# A nanobody against the strands of a DUF2867 protein

A tryptophan sat on one of the target's β-strands, offering its broad ring to a binder alongside valines and a tyrosine. The target was a DUF2867 domain-containing protein from Actinomycetes, possibly a single domain of it, and the binder was a 121-residue nanobody.

Target sequence: MADPDYTDLFILPTDATSAGTPHQWARAALDDVAGRAGQFIWRVLLGLRLSSRRSPTHIAGWPIVGSGENWLVLQARSWMLTGNLVIYVDATQCALATVIRYDRRIAEPIWNTLSAKHRSLAPALLRDAWAVVHH

Starting nanobody: EVQLVESGGGLVQAGGSLRLSCAASGRRFLIIAMGWFRQAPGKERTFVARIENFLPSTYYADSVKGRFTISRDNAKNTVYLQMNSLKPEDTAIYYCAALVLREDGKREIYWGQGTQVTVSS

Predicted structure:
Amino acid sequence: MADPDYTDLFILPTDATSAGTPHQWARAALDDVAGRAGQFIWRVLLGLRLSSRRSPTHIAGWPIVGSGENWLVLQARSWMLTGNLVIYVDATQCALATVIRYDRRIAEPIWNTLSAKHRSLAPALLRDAWAVVHH
Amino acid sequence: EVQLVESGGGLVQAGGSLRLSCAASGRRFLIIAMGWFRQAPGKERTFVARIENFLPSTYYADSVKGRFTISRDNAKNTVYLQMNSLKPEDTAIYYCAALVLREDGKREIYWGQGTQVTVSS
Repeated sequence: MADPDYTDLFILPTDATSAGTPHQWARAALDDVAGRAGQFIWRVLLGLRLSSRRSPTHIAGWPIVGSGENWLVLQARSWMLTGNLVIYVDATQCALATVIRYDRRIAEPIWNTLSAKHRSLAPALLRDAWAVVHH
Repeated sequence: EVQLVESGGGLVQAGGSLRLSCAASGRRFLIIAMGWFRQAPGKERTFVARIENFLPSTYYADSVKGRFTISRDNAKNTVYLQMNSLKPEDTAIYYCAALVLREDGKREIYWGQGTQVTVSS
């Protein structure tokens, strides 16, 4: 993740007693909340190569490329960009970072168009994911 | 708003060891890398060591390889610098640095106030 072309960060403040694991948050946000609309954006609009099979090494088709006690990194590639999703959880917050490298110049205008929608939806995504984690 | 607090500096005999710590505090940020720089009197600040927080990799200046080890406690936003086989030329103010991602999407470097390390011969 050195030298990315695009980054963003969204944070949902949480109580110390309400922390879930980064895996629980990632499944809630990407499987439960984003659902089929998320899959369309990722697979069709971005062209990301995601697994079609459920697996302990993937969340919502995204390969898990690293994890620790309170963090998780998902990474997927398309023909034009490499996308990383970083989930970080501590006693006071759940954070979602999106880190993109443009592998082709055309990725920039395409992602600029889609990233505005992503940024508008991300806060609700985290709030709804919280409800799933704590249901 | 991000605050970095170094500790562990002091006076040590040549050949000795010290362990520096740097804890990050504040709200609504994500640290993506942490590291150490040092500044000897009359000289410019120079790189010592860096660790990336996610998918971790470590990097060292040639002058400290094999003697210094950087490590991180991801749960506590804390980085450590284990300094072994210290030499008088390691005498400097050691600064913690953090590369921080903010919610506005900007990446910024934050610096601690520094901790003095003095190695006597």

Every structure and effect described here was computed, and none was confirmed by experiment. Numbering ran sequentially along each chain, without an antibody scheme. Each step mutated the parent sequence, meaning the best design up to that point.

## CDR3 and CDR1 along the strands

Step 1 made G105V in CDR3, where the glycine backbone had hydrogen-bonded to target T7. With G105V, predicted binding came out stronger than for the parent sequence, and the mutation was kept. The valine packed against target Y6 and R119, while binder D104 gained a backbone-to-backbone hydrogen bond with target L9 and a salt bridge with target R119. A branched side chain probably both added contact surface and steadied the loop.

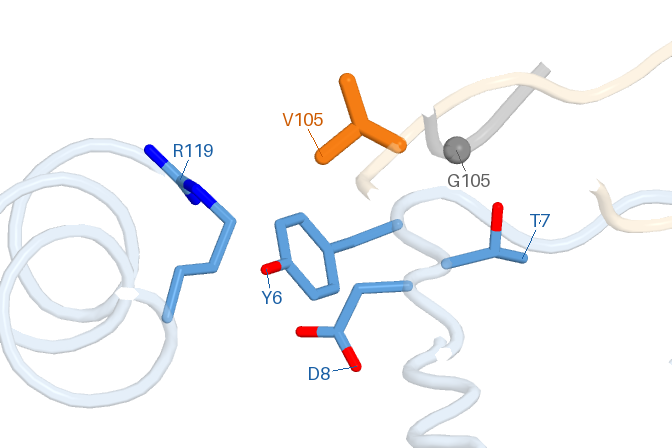
G105V beside target Y6, T7 and R119, with the old side chain in gray, the new one in orange and target residues in blue. Dashes in these pictures mark polar contacts in a single prediction; the discussion ignores those that don't recur across predictions.

Step 2 made L30M in CDR1, where leucine had touched target L9, V86 and Y88. In the L30M variant, the modelled association was about as strong as in the parent sequence, which was retained. Methionine traded target Y88 for A95 and A97, apparently an even exchange of hydrophobic contacts.

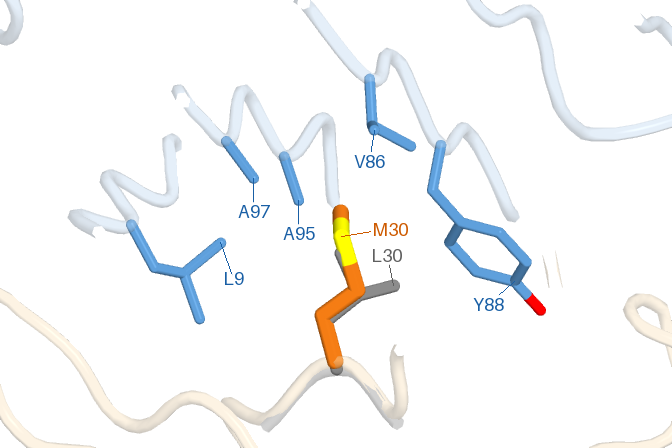
L30M with target L9, V86, Y88, A95 and A97.

Step 3 made E103W in CDR3, where glutamate had rested against target I11. The prediction was that, should E103W be made, recognition would deteriorate sharply, and glutamate stayed. No reliable pose emerged, so contacts could not explain the loss, although the indole may have been too bulky.

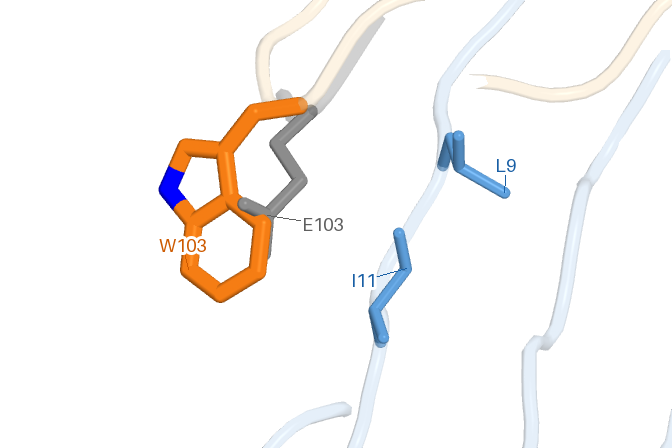
E103W with target L9 and I11.

## CDR2 and the patch around target W71

Step 4 made F54K in CDR2, where phenylalanine had lain against target W71, V73, V86 and Y88. Relative to the parent sequence, F54K made the nanobody a far poorer predicted binder and was dropped. The complex could not be placed with confidence. Burying a charge in this largely nonpolar patch was probably costly.

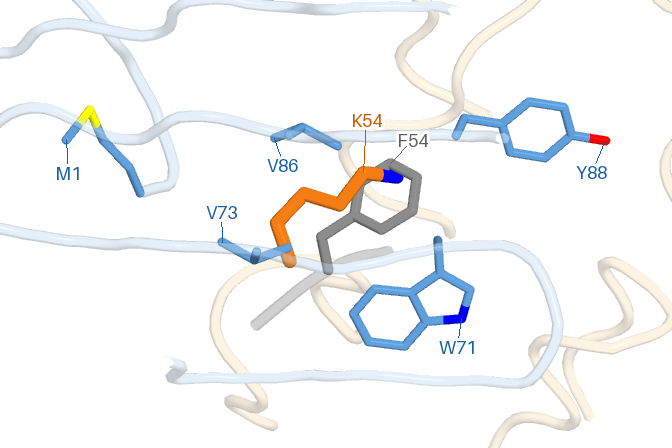
F54K with target W71, V73, V86 and Y88.

Step 5 combined L30H and F54M, replacing two residues that had both touched target V86 and Y88. The binder with this pair was predicted to underperform the parent sequence badly and was discarded. Its pose was also uncertain. A more polar residue at 30, the missing ring at 54, or both could have been responsible.

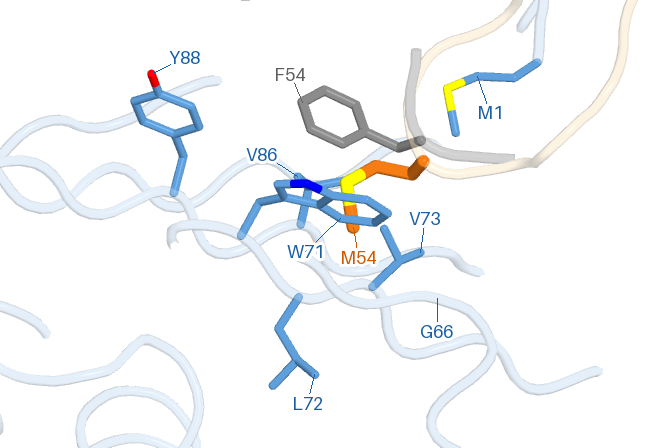
F54M, with the variant laid onto the earlier design's pose, near target W71, V73, V86 and Y88.

Step 6 paired L55F in CDR2 with V105P in CDR3. The leucine had touched target M1, and the valine target Y6 and R119. The computed verdict was neutral, so the parent sequence stood. Phenylalanine added target N84, whereas proline only grazed target T7 and binder D104 lost its backbone bond and salt bridge. A gain in one loop may have offset a loss in the other.

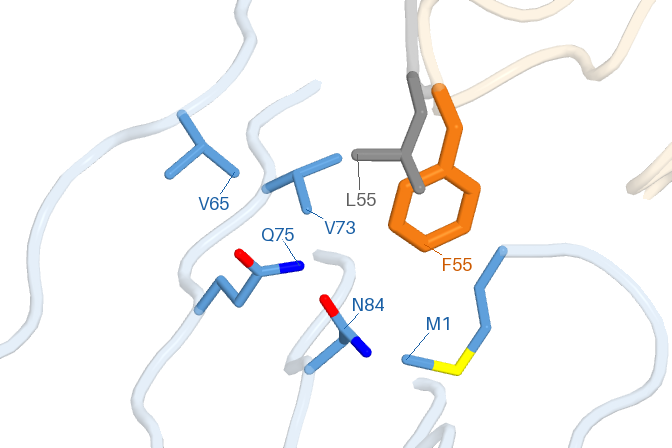
L55F with target M1, V73 and N84.

## The target's amino terminus

Step 7 combined I32T in CDR1 with E52P in CDR2. The isoleucine had packed against target M1, and the glutamate had brushed target M1 and A2. With these mutations, predicted binding came out weaker than for the parent sequence, and neither was kept. Neither new residue held a steady contact, and binder V105 lost target R119. Proline may have distorted CDR2, but its effect was not isolated.

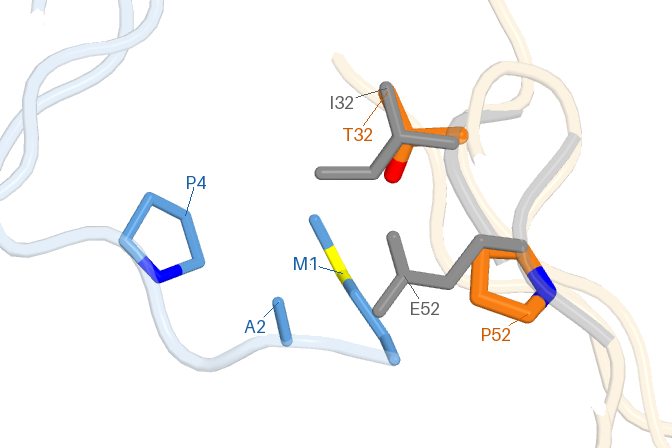
E52P and I32T with target M1, A2 and P4.

Step 8 joined I32Y, at the same contact with target M1, to R107Q in CDR3, where arginine had packed against and hydrogen-bonded to target P4 and T7. In this variant, the modelled association was far weaker than in the parent sequence, which remained. Tyrosine reached target P4 and V99, but glutamine kept only a glancing contact with target T7. Lost hydrogen bonds and crowding by the ring were both plausible causes.

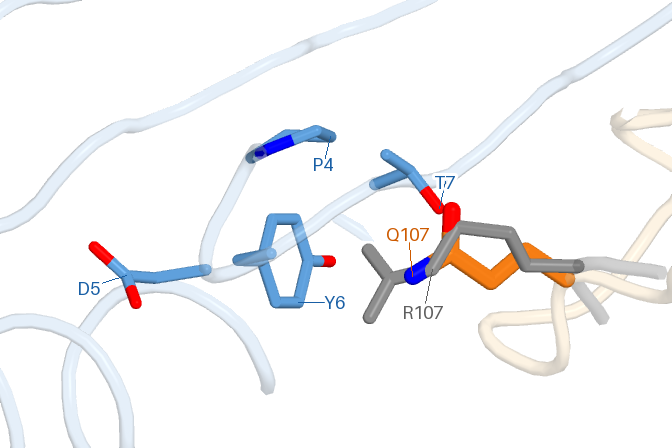
R107Q with target P4, D5, Y6 and T7.

## Around target I11 and R119

Step 9 made R28Q in CDR1 and D104W in CDR3. The arginine had touched target I11, while the aspartate had bonded to the backbone of target L9 and paired with target R119. Recognition was expected to deteriorate should both be made, and they were set aside. Tryptophan preserved the backbone bond and met target F10, but could not form the salt bridge. Binder V105 also lost target R119, and Q28 scarcely reached target I11. The new packing apparently did not repay these losses.

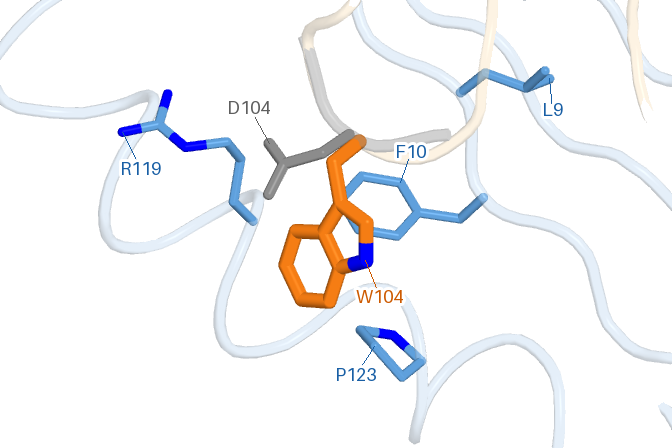
D104W with target L9, F10 and R119.

Step 10 combined E103A with the reversion V105G, changing side chains that had touched target I11 and target Y6 and R119, respectively. Relative to the parent sequence, the pair made a much poorer predicted binder and was rejected. Alanine barely reached target L9, glycine regained its bond to target T7, and binder D104 lost both interactions acquired in step 1. This supported the idea that valine helped position its neighbor, though alanine's share of the loss was unknown.

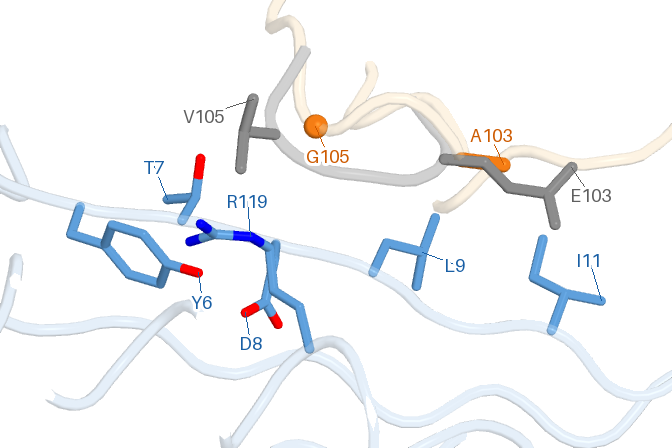
V105G and E103A with target Y6, T7, L9, I11 and R119.

Step 11 made R28Y and I32T in CDR1, at residues that had touched target I11 and M1, respectively. The binder with both roughly matched the parent sequence in predicted binding and was not adopted. Tyrosine packed against target I11 and P13 and bonded through its backbone to target Q93, while threonine made no lasting contact. The two effects may have been small or may have cancelled.

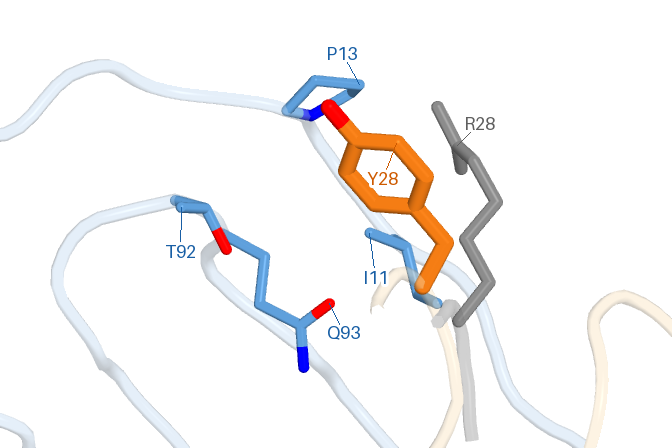
R28Y with target I11, P13 and Q93.

## The face of the sheet and its rim

Step 12 paired I32L, at the contact with target M1, with F54Y, whose ring had lain on the patch around target W71. The computed verdict was a gain, and both mutations entered the parent sequence. Leucine packed against target V99, while tyrosine kept target W71, V73 and V86 but lost Y88. Moving an aliphatic contact onto the sheet while preserving an aromatic ring probably suited this surface, but neither mutation could be credited alone.

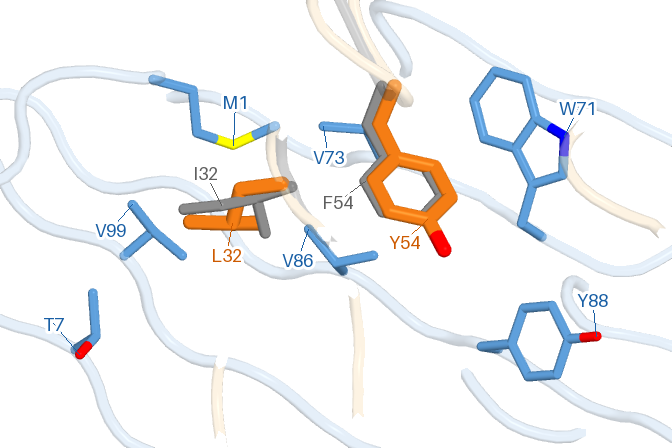
F54Y and I32L with target M1, W71, V73, V86 and V99.

Step 13 made L101F in CDR3, where leucine had touched target T7 and L9. With L101F, predicted binding came out far weaker than for the parent sequence, so leucine stayed. The ring added target A97 and V99, but binder L30 lost target V86, binder L32 lost target V99, and binder D104 lost its salt bridge. The larger side chain seemed to gain contacts by displacing its neighbors.

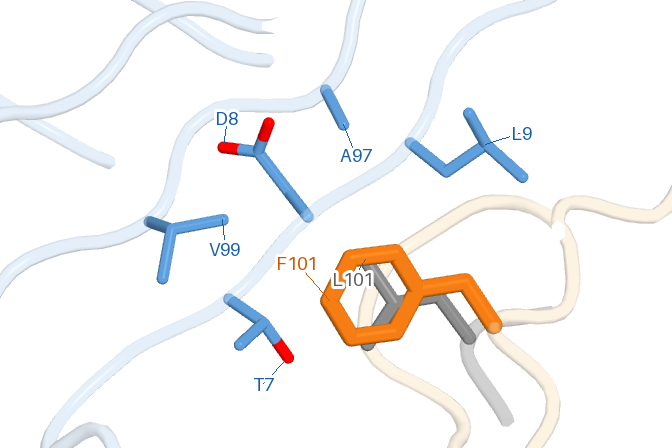
L101F with target T7, L9, A97 and V99.

Step 14 made N53M and L55W in CDR2. The asparagine had made no steady target contact, and the leucine had touched target M1. In this variant, the modelled association was stronger than in the parent sequence, and both mutations were carried forward. Tryptophan spread across target M1, V73, N84, V86 and V99 and hydrogen-bonded to N84, while methionine made no stable contact. The indole, a broad surface with a hydrogen-bond donor, offered a plausible explanation, although an indirect effect of N53M could not be excluded.

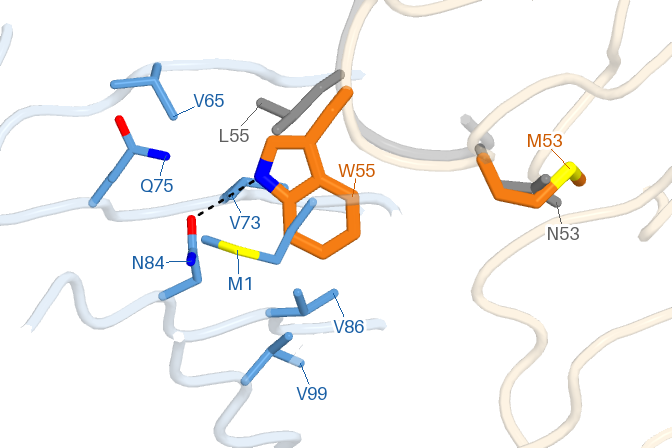
L55W and N53M with target M1, V73, N84, V86 and V99.

Step 15 made R28H in CDR1, where arginine now only skimmed target L9, I11, P13 and Q93. Should R28H be made, recognition was predicted to continue essentially unaltered, and arginine stayed. Histidine settled against target I11, a contact probably too peripheral to matter much.

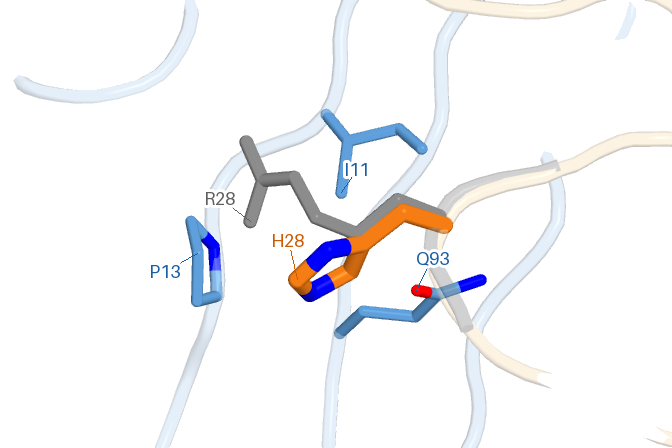
R28H with target I11, P13 and Q93.

## The interface as a whole

The best design came from step 14 and carried I32L, N53M, F54Y, L55W and G105V. Its predicted binding was far better than that of the starting nanobody, and its interface was modelled with confidence.

Final nanobody: EVQLVESGGGLVQAGGSLRLSCAASGRRFLILAMGWFRQAPGKERTFVARIEMYWPSTYYADSVKGRFTISRDNAKNTVYLQMNSLKPEDTAIYYCAALVLREDVKREIYWGQGTQVTVSS

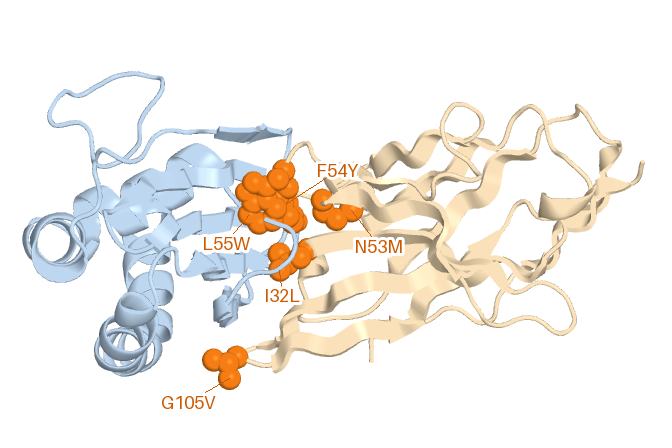
The whole final complex, with the target in pale blue, the binder in pale orange and side chains that differ from the start as orange spheres.

The predictions favored hydrophobic cover for the target's sheet. That meant an aromatic ring at binder position 54 against target W71, tryptophan at 55 reaching target N84 and the nearby valines, and medium-sized nonpolar residues at binder positions 30, 32 and 101. In CDR3, they favored V105 against target Y6 and R119, D104 pairing with target R119 and the L9 backbone, E103 beside target I11, and R107 near target P4 and T7. Binder position 28 appeared tolerant.

The predictions disfavored lysine at binder position 54, bulky rings at 101 or 103, and glycine at 105. Paired mutations that removed binder D104 or R107 also fared poorly. Added contacts were best avoided when they came at the expense of the existing packing and the salt bridge to target R119.